Researcher: The target is a TIGR02450 family Trp-rich protein from Gammaproteobacteria, or possibly one domain of it: MNNISPKKLLNSKWTAVAPVNKEKHFMVTEIEFDEEGVVILCSIEAVISKRSAPIDWHDLQDDTRWVHGWK

The starting binder is this nanobody: QWQLVESGGGLVQAGGSLRLSCTASGFTFSSYDSGWYRQTAGNEREWVAFIFRRGSTAYADSVKGRFTISRDNAKNTVYLQMNSLKPEDTAVYYCATYDAAHPLNFSWGQGTPVTVSS

Structure prediction before any mutation:
Amino acid sequence: MNNISPKKLLNSKWTAVAPVNKEKHFMVTEIEFDEEGVVILCSIEAVISKRSAPIDWHDLQDDTRWVHGWK
Amino acid sequence: QWQLVESGGGLVQAGGSLRLSCTASGFTFSSYDSGWYRQTAGNEREWVAFIFRRGSTAYADSVKGRFTISRDNAKNTVYLQMNSLKPEDTAVYYCATYDAAHPLNFSWGQGTPVTVSS
């Protein structure tokens, strides 16, 4: 599993294991926390297209889907 | 075959409410991340609200406190309850879904227009 803490998510770089539409490299571009420090928004952006969407940040922990860094 | 069908759009006065529905066929919403985007003329689609397969939700700042996304797994349907509507909420609303294994590979509905008059 990828070891990532919520406080380090913003600007973190990720590589999709199964890319589609030539979108292999991603960056977390938005993060919001509630008053208790729980993530309530995490957005990821594809570098090549600038397309973005909200994600469940726990998916980044799954190393069958994501590799940490741009590889 | 995968299909997403939206309904519930229309004309409403500012301060009013609408509930959008998106029903899936050919797949099960509870296995995918799903949400709503909206688009005004000449602009790119912008996300509005998401419900993730684990059940958590996310909202754009512009709609927090006014819109609520929910999912009814028995009906294979995702809803967007839109309250306290403003003229700036006027857009075509699209249901979207994707499998997190294939990031940003969205399947889209055809869209349902919403007009909020002042």

Where do they meet?

Modeller: The site centres on the target's strand from Arg51 to Pro54, with Phe26, Ile44 and Trp66 nearby, and extends to its acidic Asp56 and Asp59. The binder reaches it mainly through CDR2, CDR3 and some framework residues. Numbering is sequential along each chain, with no antibody scheme. The structures and binding effects are plausible, but all are computed rather than measured.

Researcher: What does the swap S56N do in CDR2?

Modeller: The binder's Ser56 only grazes the target's Asp56. With asparagine, predicted affinity rises, and this variant becomes the working design. Asn56 forms a hydrogen bond to that aspartate, probably because its amide reaches farther than the serine hydroxyl. The binder's Arg54 also gains contact with target His58.

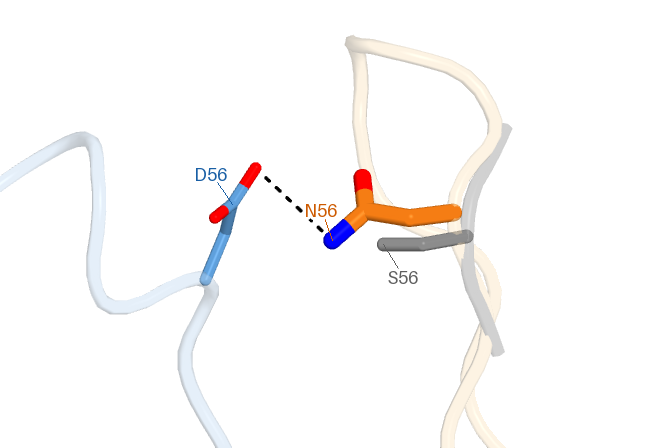
S56N beside target Asp56, with the old side chain in gray, the new one in orange and the target in blue. Only one of the repeated predictions is pictured each time, with dashes for its possible hydrogen bonds; the discussion ignores those that don't recur across predictions.

Researcher: And H102R, in CDR3?

Modeller: His102 rests against target Val20 and hydrogen-bonds to the backbone of Ala18. Predicted affinity is about the same after the swap, so histidine stays. Arginine keeps the Val20 contact without the hydrogen bond, suggesting that this bond contributes little.

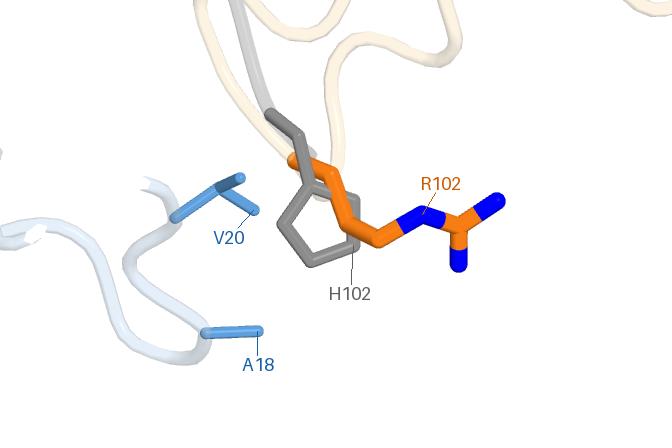
H102R with target Ala18 and Val20.

Researcher: What about A58S?

Modeller: Ala58, in CDR2, lightly brushes the target's Ile40 and Leu41. The swap is predicted to improve binding and is carried forward. Serine hydrogen-bonds to the Ile40 backbone, so the likely benefit is a polar contact gained with very little added bulk.

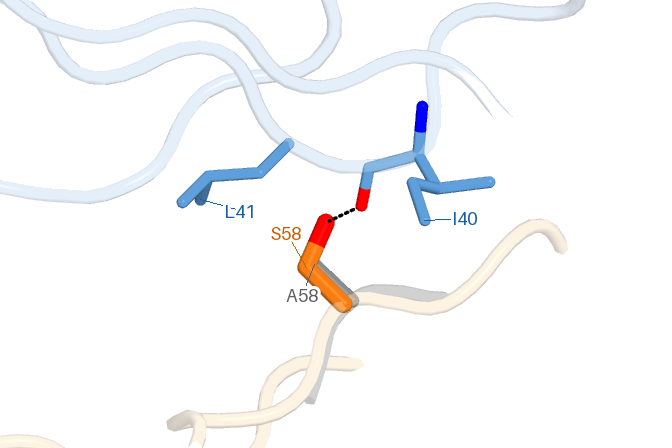
A58S with target Ile40 and Leu41.

Researcher: How does Y98W fare?

Modeller: Tyr98, in CDR3, makes a hydrogen bond to the backbone of target Pro54. Predicted affinity falls sharply with tryptophan, and the swap is dropped. Trp98 finds no stable contact with the target. Its larger, rigid ring system may be hard to accommodate beside this strand.

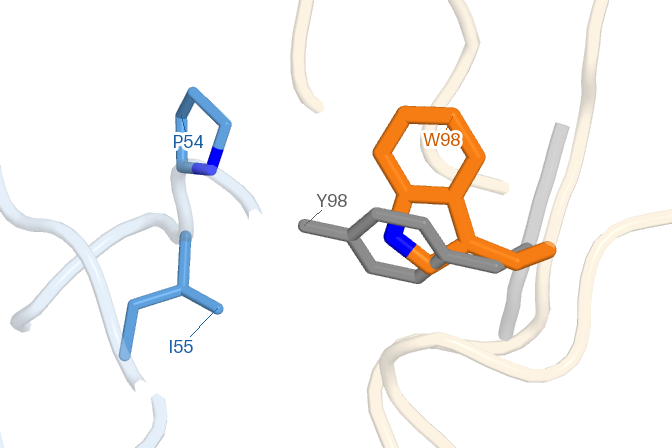
Y98W with target Pro54 and Ile55.

Researcher: F106Y adds a hydroxyl to a CDR3 ring. What happens?

Modeller: Phe106 lies against target Ala53. Tyrosine is predicted to impair binding, so phenylalanine remains. The new ring only skims the target's Arg51 and Ala53. Perhaps accommodating the polar hydroxyl draws it away from a useful nonpolar contact.

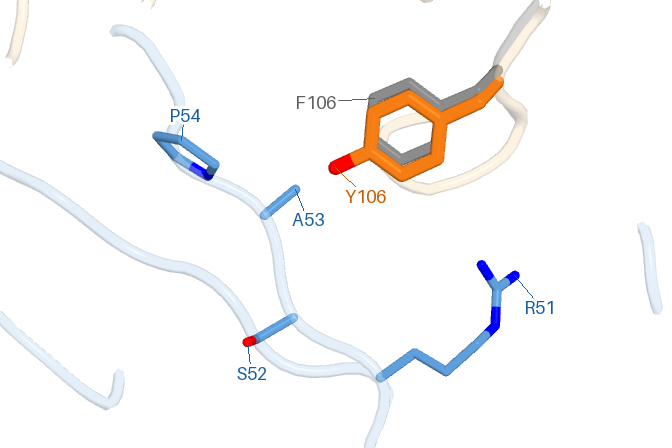
F106Y beside the target strand from Arg51 to Pro54.

Researcher: What if A101D and L104N are made together?

Modeller: Both are in CDR3. Ala101 touches target Arg65. Leu104 nestles among the target's Glu23, Phe26, Ala46, Arg51, Ser52 and Ala53, and its backbone hydrogen-bonds to Arg51. Predicted affinity falls a long way, and neither swap is kept. Asp101 gains a salt bridge to Arg65, but Asn104 retains only Glu23, to which it hydrogen-bonds. Losing leucine's hydrophobic packing is the likelier cause, though this variant cannot separate the two swaps.

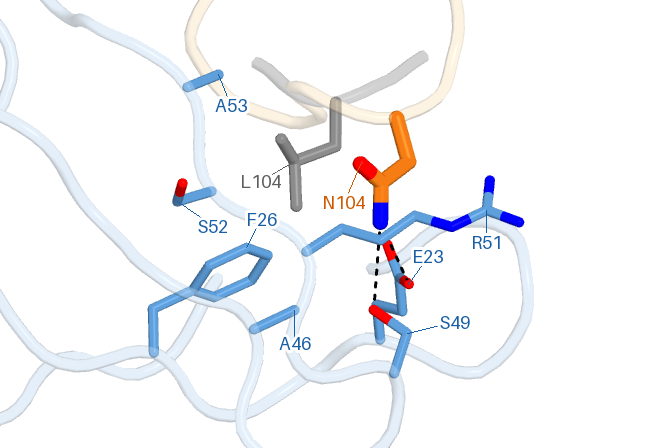
L104N amid target residues including Glu23, Phe26, Ala46 and Arg51.

Researcher: And Y98R combined with H102R?

Modeller: Tyr98 bonds to the target's Pro54 backbone, while His102 contacts its Ala18 and Val20. The pair is predicted to improve binding, and both enter the working design. Arg98 keeps the Pro54 bond, Arg102 keeps only Val20, and the binder's Pro103 now meets target Ile44. Since H102R alone is neutral in an earlier design, position 98 is the likelier source, possibly by letting CDR3 settle more closely.

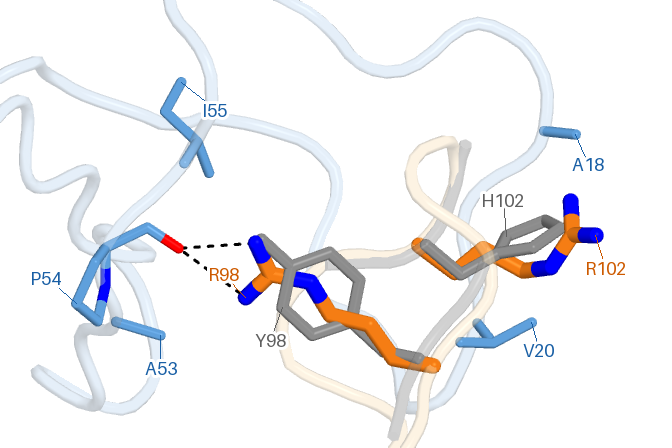
Y98R and H102R with target Ala18, Val20, Ala53, Pro54 and Ile55.

Researcher: What does R98Y do, with Arg102 left in place?

Modeller: Arg98 holds the hydrogen bond to target Pro54. On returning to tyrosine, predicted affinity falls steeply, so Arg98 stays, and its advantage is now isolated. Tyrosine makes the same bond, but binder Pro103 loses target Ile44, and binder Leu104 loses Glu23 and Ala46. The difference may lie in how the loop accommodates an aromatic ring, since the hydrogen bond cannot explain it.

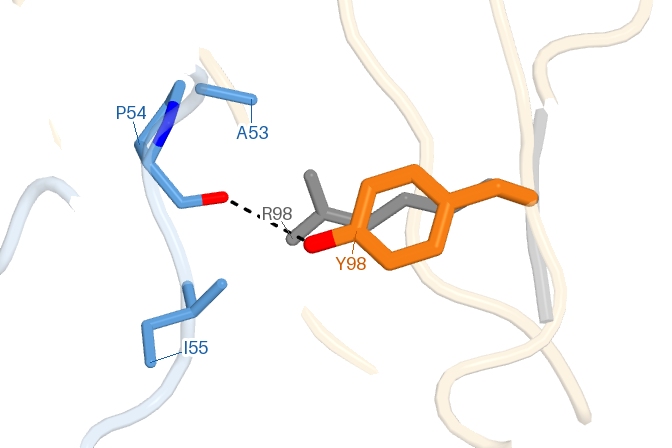
R98Y with target Ala53, Pro54 and Ile55.

Researcher: Back in CDR2, what about S58T?

Modeller: Ser58 bonds to the backbone of target Ile40. Threonine leaves predicted binding essentially unchanged, and serine is retained. Thr58 preserves that bond and adds a contact with target Pro54. The shared hydroxyl seems to be the useful feature, with the extra methyl merely tolerated.

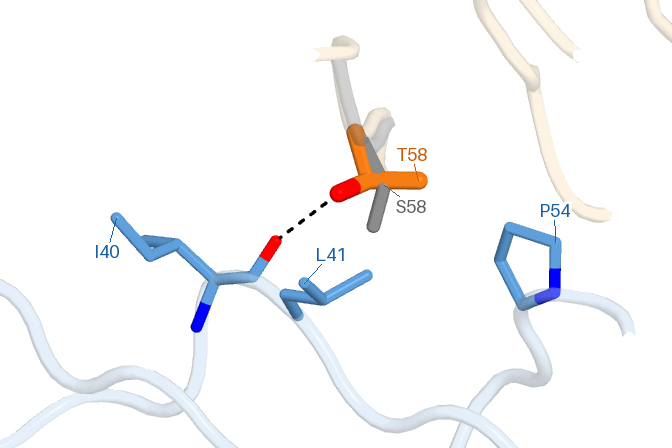
S58T with target Ile40, Leu41 and Pro54.

Researcher: How does a variant with F52L and A101N compare?

Modeller: Phe52, in CDR2, lies across the target's Pro54, Ile55 and Asp56, and Ala101 touches its Arg65. Together the swaps are predicted to impair binding severely, and both are discarded. The variant cannot be placed reliably on the target, so there are no new contacts to interpret or to assign blame by.

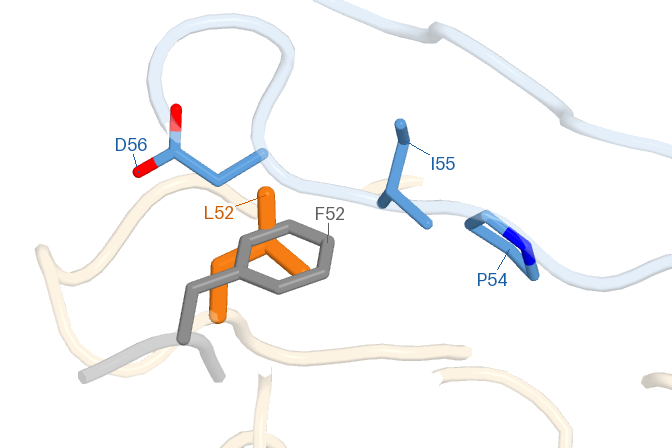
F52L with target Pro54, Ile55 and Asp56.

Researcher: And R54T with A101D?

Modeller: Arg54, in CDR2, forms a salt bridge with target Asp56 and leans on His58, while the binder's Ala101 meets target Arg65. Predicted affinity falls, leaving the working design as it is. Thr54 hydrogen-bonds to Asp56 but loses His58, and Asp101 pairs with Arg65. The new salt bridge may fail to repay the lost one, although either swap could carry the cost.

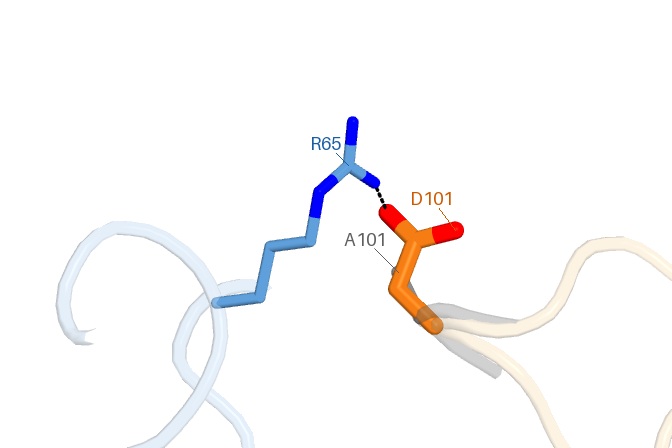
A101D with target Arg65.

Researcher: What does F52L do by itself?

Modeller: Phe52 covers the target from Pro54 to Asp56. With this swap alone, predicted affinity falls heavily, so phenylalanine stays. Leucine reaches only Asp56. The binder's Trp47 also loses target Leu41, and its Ser58 loses the bond to Ile40. Aromatic faces stack well on proline, and this one probably helps seat the neighbouring residues too.

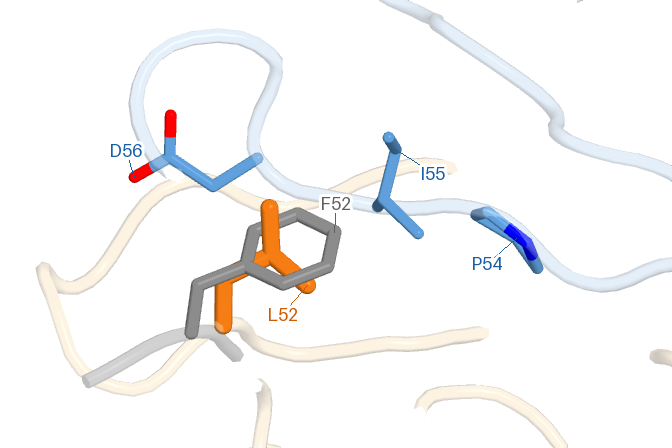
F52L as a single swap, with target Pro54, Ile55 and Asp56.

Researcher: What about L104F in CDR3?

Modeller: Leu104 sits between the target's Phe26 and its Arg51 strand, with a backbone hydrogen bond to Arg51. Phenylalanine is predicted to impair binding and is not adopted. It keeps most of the packing and adds target Ile44, but loses Glu23 and the backbone bond, while binder Phe106 leaves Ala53. The larger ring may push the loop off the strand.

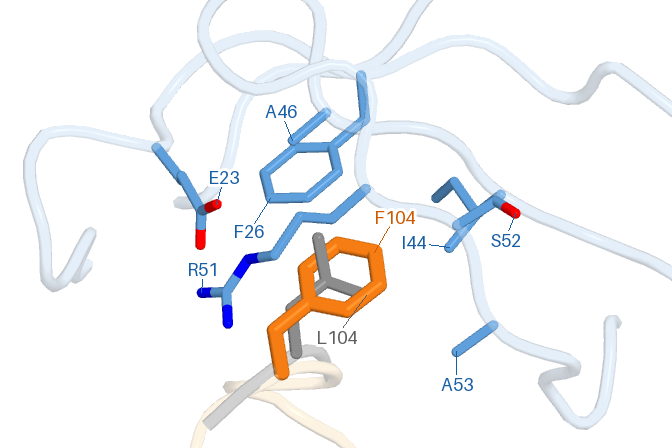
L104F amid target residues including Phe26, Ile44, Arg51 and Ala53.

Researcher: And L104D?

Modeller: This replaces the same leucine, whose target neighbours include Glu23, Phe26 and Ala46. The fall in predicted affinity is large, and leucine remains. Aspartate packs only against Phe26 and brings its negative charge close to Glu23. Lost packing, repulsion and the cost of burying a charge probably all contribute.

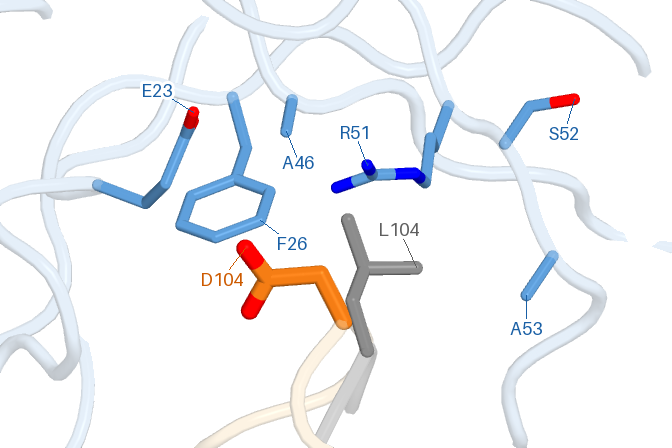
L104D amid target residues including Glu23, Phe26 and Ala46.

Researcher: What comes of D33K together with L104Y?

Modeller: Asp33, in CDR1, lies near the like-charged target Asp59, and Leu104 fills its niche by target Phe26. This variant is predicted to impair binding greatly and is set aside. No dependable arrangement of the complex emerges. Tyrosine may be too bulky, as phenylalanine seems to be, but whether Lys33 alone would help remains unknown.

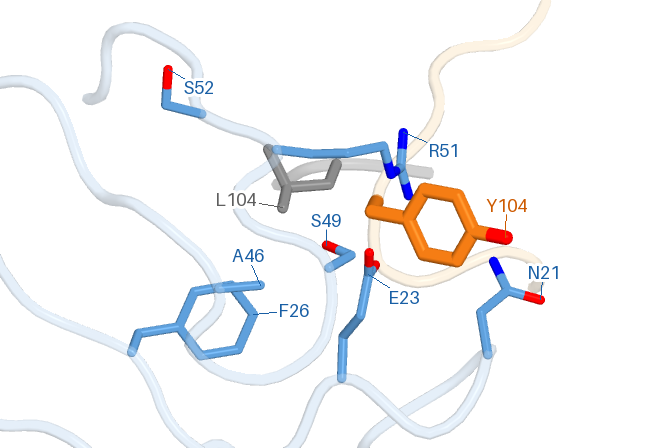
L104Y, overlaid on the earlier design's pose, near target residues including Glu23, Phe26 and Arg51.

Researcher: How about R98V?

Modeller: Arg98 supplies the hydrogen bond to the target's Pro54 backbone. With valine, predicted affinity holds roughly level, and the working design keeps arginine. Val98 has no lasting target contact, so neither the bond nor the charge appears essential. The CDR3 packing lost with R98Y is lost here too, so those contacts do not explain tyrosine's penalty. A poor fit for large aromatic rings is the inference that suits all these variants.

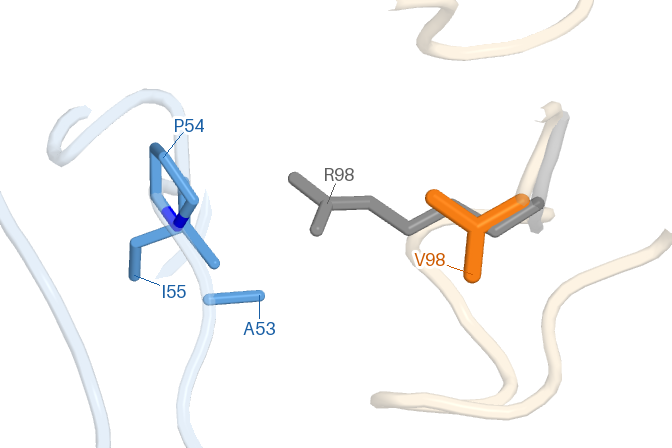
R98V with target Ala53, Pro54 and Ile55.

Researcher: R102G removes a side chain altogether. What follows?

Modeller: Arg102 rests on target Val20. Predicted binding hardly changes, and arginine stays. Glycine makes only glancing contact with Val20, and the binder's Ala101 and Leu104 shed some packing. With histidine, arginine and glycine faring similarly, this side chain probably contributes little.

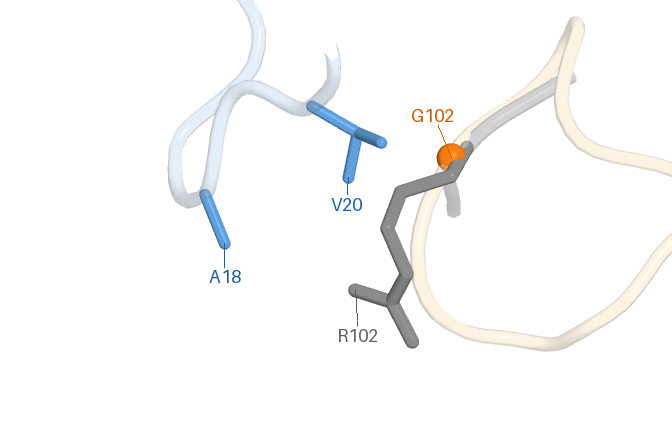
R102G with target Ala18 and Val20.

Researcher: What does S58Y do?

Modeller: Ser58 has its hydrogen bond to the target's Ile40 backbone. Predicted affinity falls with tyrosine, so the swap is left out. The ring touches the target's Ile40, Leu41, Cys42, Pro54 and Ile55, and hydrogen-bonds to the Ile55 backbone instead. Despite the broader contact, it may crowd a spot better suited to a small hydroxyl aimed at Ile40.

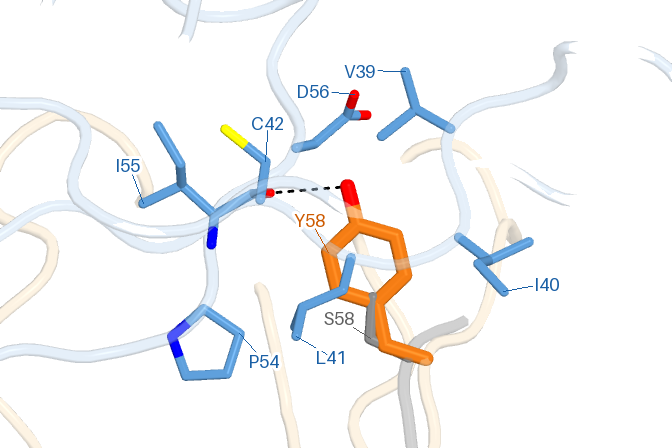
S58Y amid target residues including Ile40, Cys42, Pro54 and Ile55.

Researcher: And F50V with L104H?

Modeller: Phe50, in CDR2, presses on target Pro54, while Leu104 sits between target Phe26 and the Arg51 strand. The combination is predicted to impair binding markedly, and neither swap is kept. Val50 still touches Pro54, and His104 retains most of leucine's neighbours and the backbone bond, so the contacts explain little. A smaller side chain at 50 or a more polar one at 104 could be responsible.

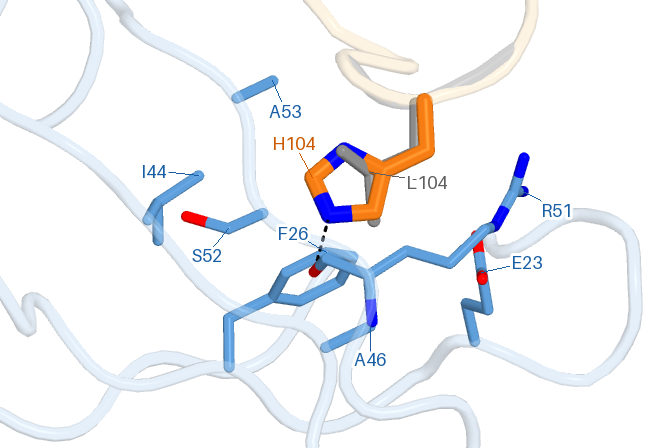
L104H amid target residues including Glu23, Phe26, Ile44 and Arg51.

Researcher: Which design comes out best overall?

Modeller: The one carrying S56N, A58S, Y98R and H102R. Its predicted binding is far better than the starting nanobody's, and its interface is modelled with confidence. Its sequence is: QWQLVESGGGLVQAGGSLRLSCTASGFTFSSYDSGWYRQTAGNEREWVAFIFRRGNTSYADSVKGRFTISRDNAKNTVYLQMNSLKPEDTAVYYCATRDAARPLNFSWGQGTPVTVSS

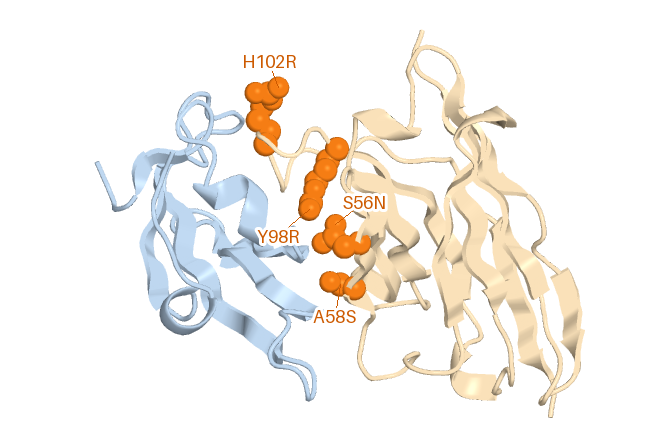
The final complex, with the target in pale blue, the binder in pale orange and the side chains that differ from the start as orange spheres.

Researcher: So what does this target want from a binder?

Modeller: The predictions favor two hydrophobic anchors: an aromatic ring at binder position 52, over the target's Pro54 and Ile55, and leucine at 104, beside its Phe26 and the Arg51 strand. Shape seems to matter, since these positions do not accept each other's side chain. Phenylalanine is also preferred to tyrosine at 106.

Around the anchors, they favor compact hydrogen-bond donors: asparagine at 56 for target Asp56, and serine or threonine at 58 for the Ile40 backbone. The binder's Arg53 and Arg54 complement the target's Asp59 and Asp56, though neither is changed in isolation. Position 98 does well with arginine or valine, and 102 is tolerant.

The predictions argue against large aromatics at 58, 98 or 104, a negative charge at 104, and giving up the ring at 52. Here, a side chain that preserves the fit of CDR2 and CDR3 is expected to serve better than one that simply touches more of the target.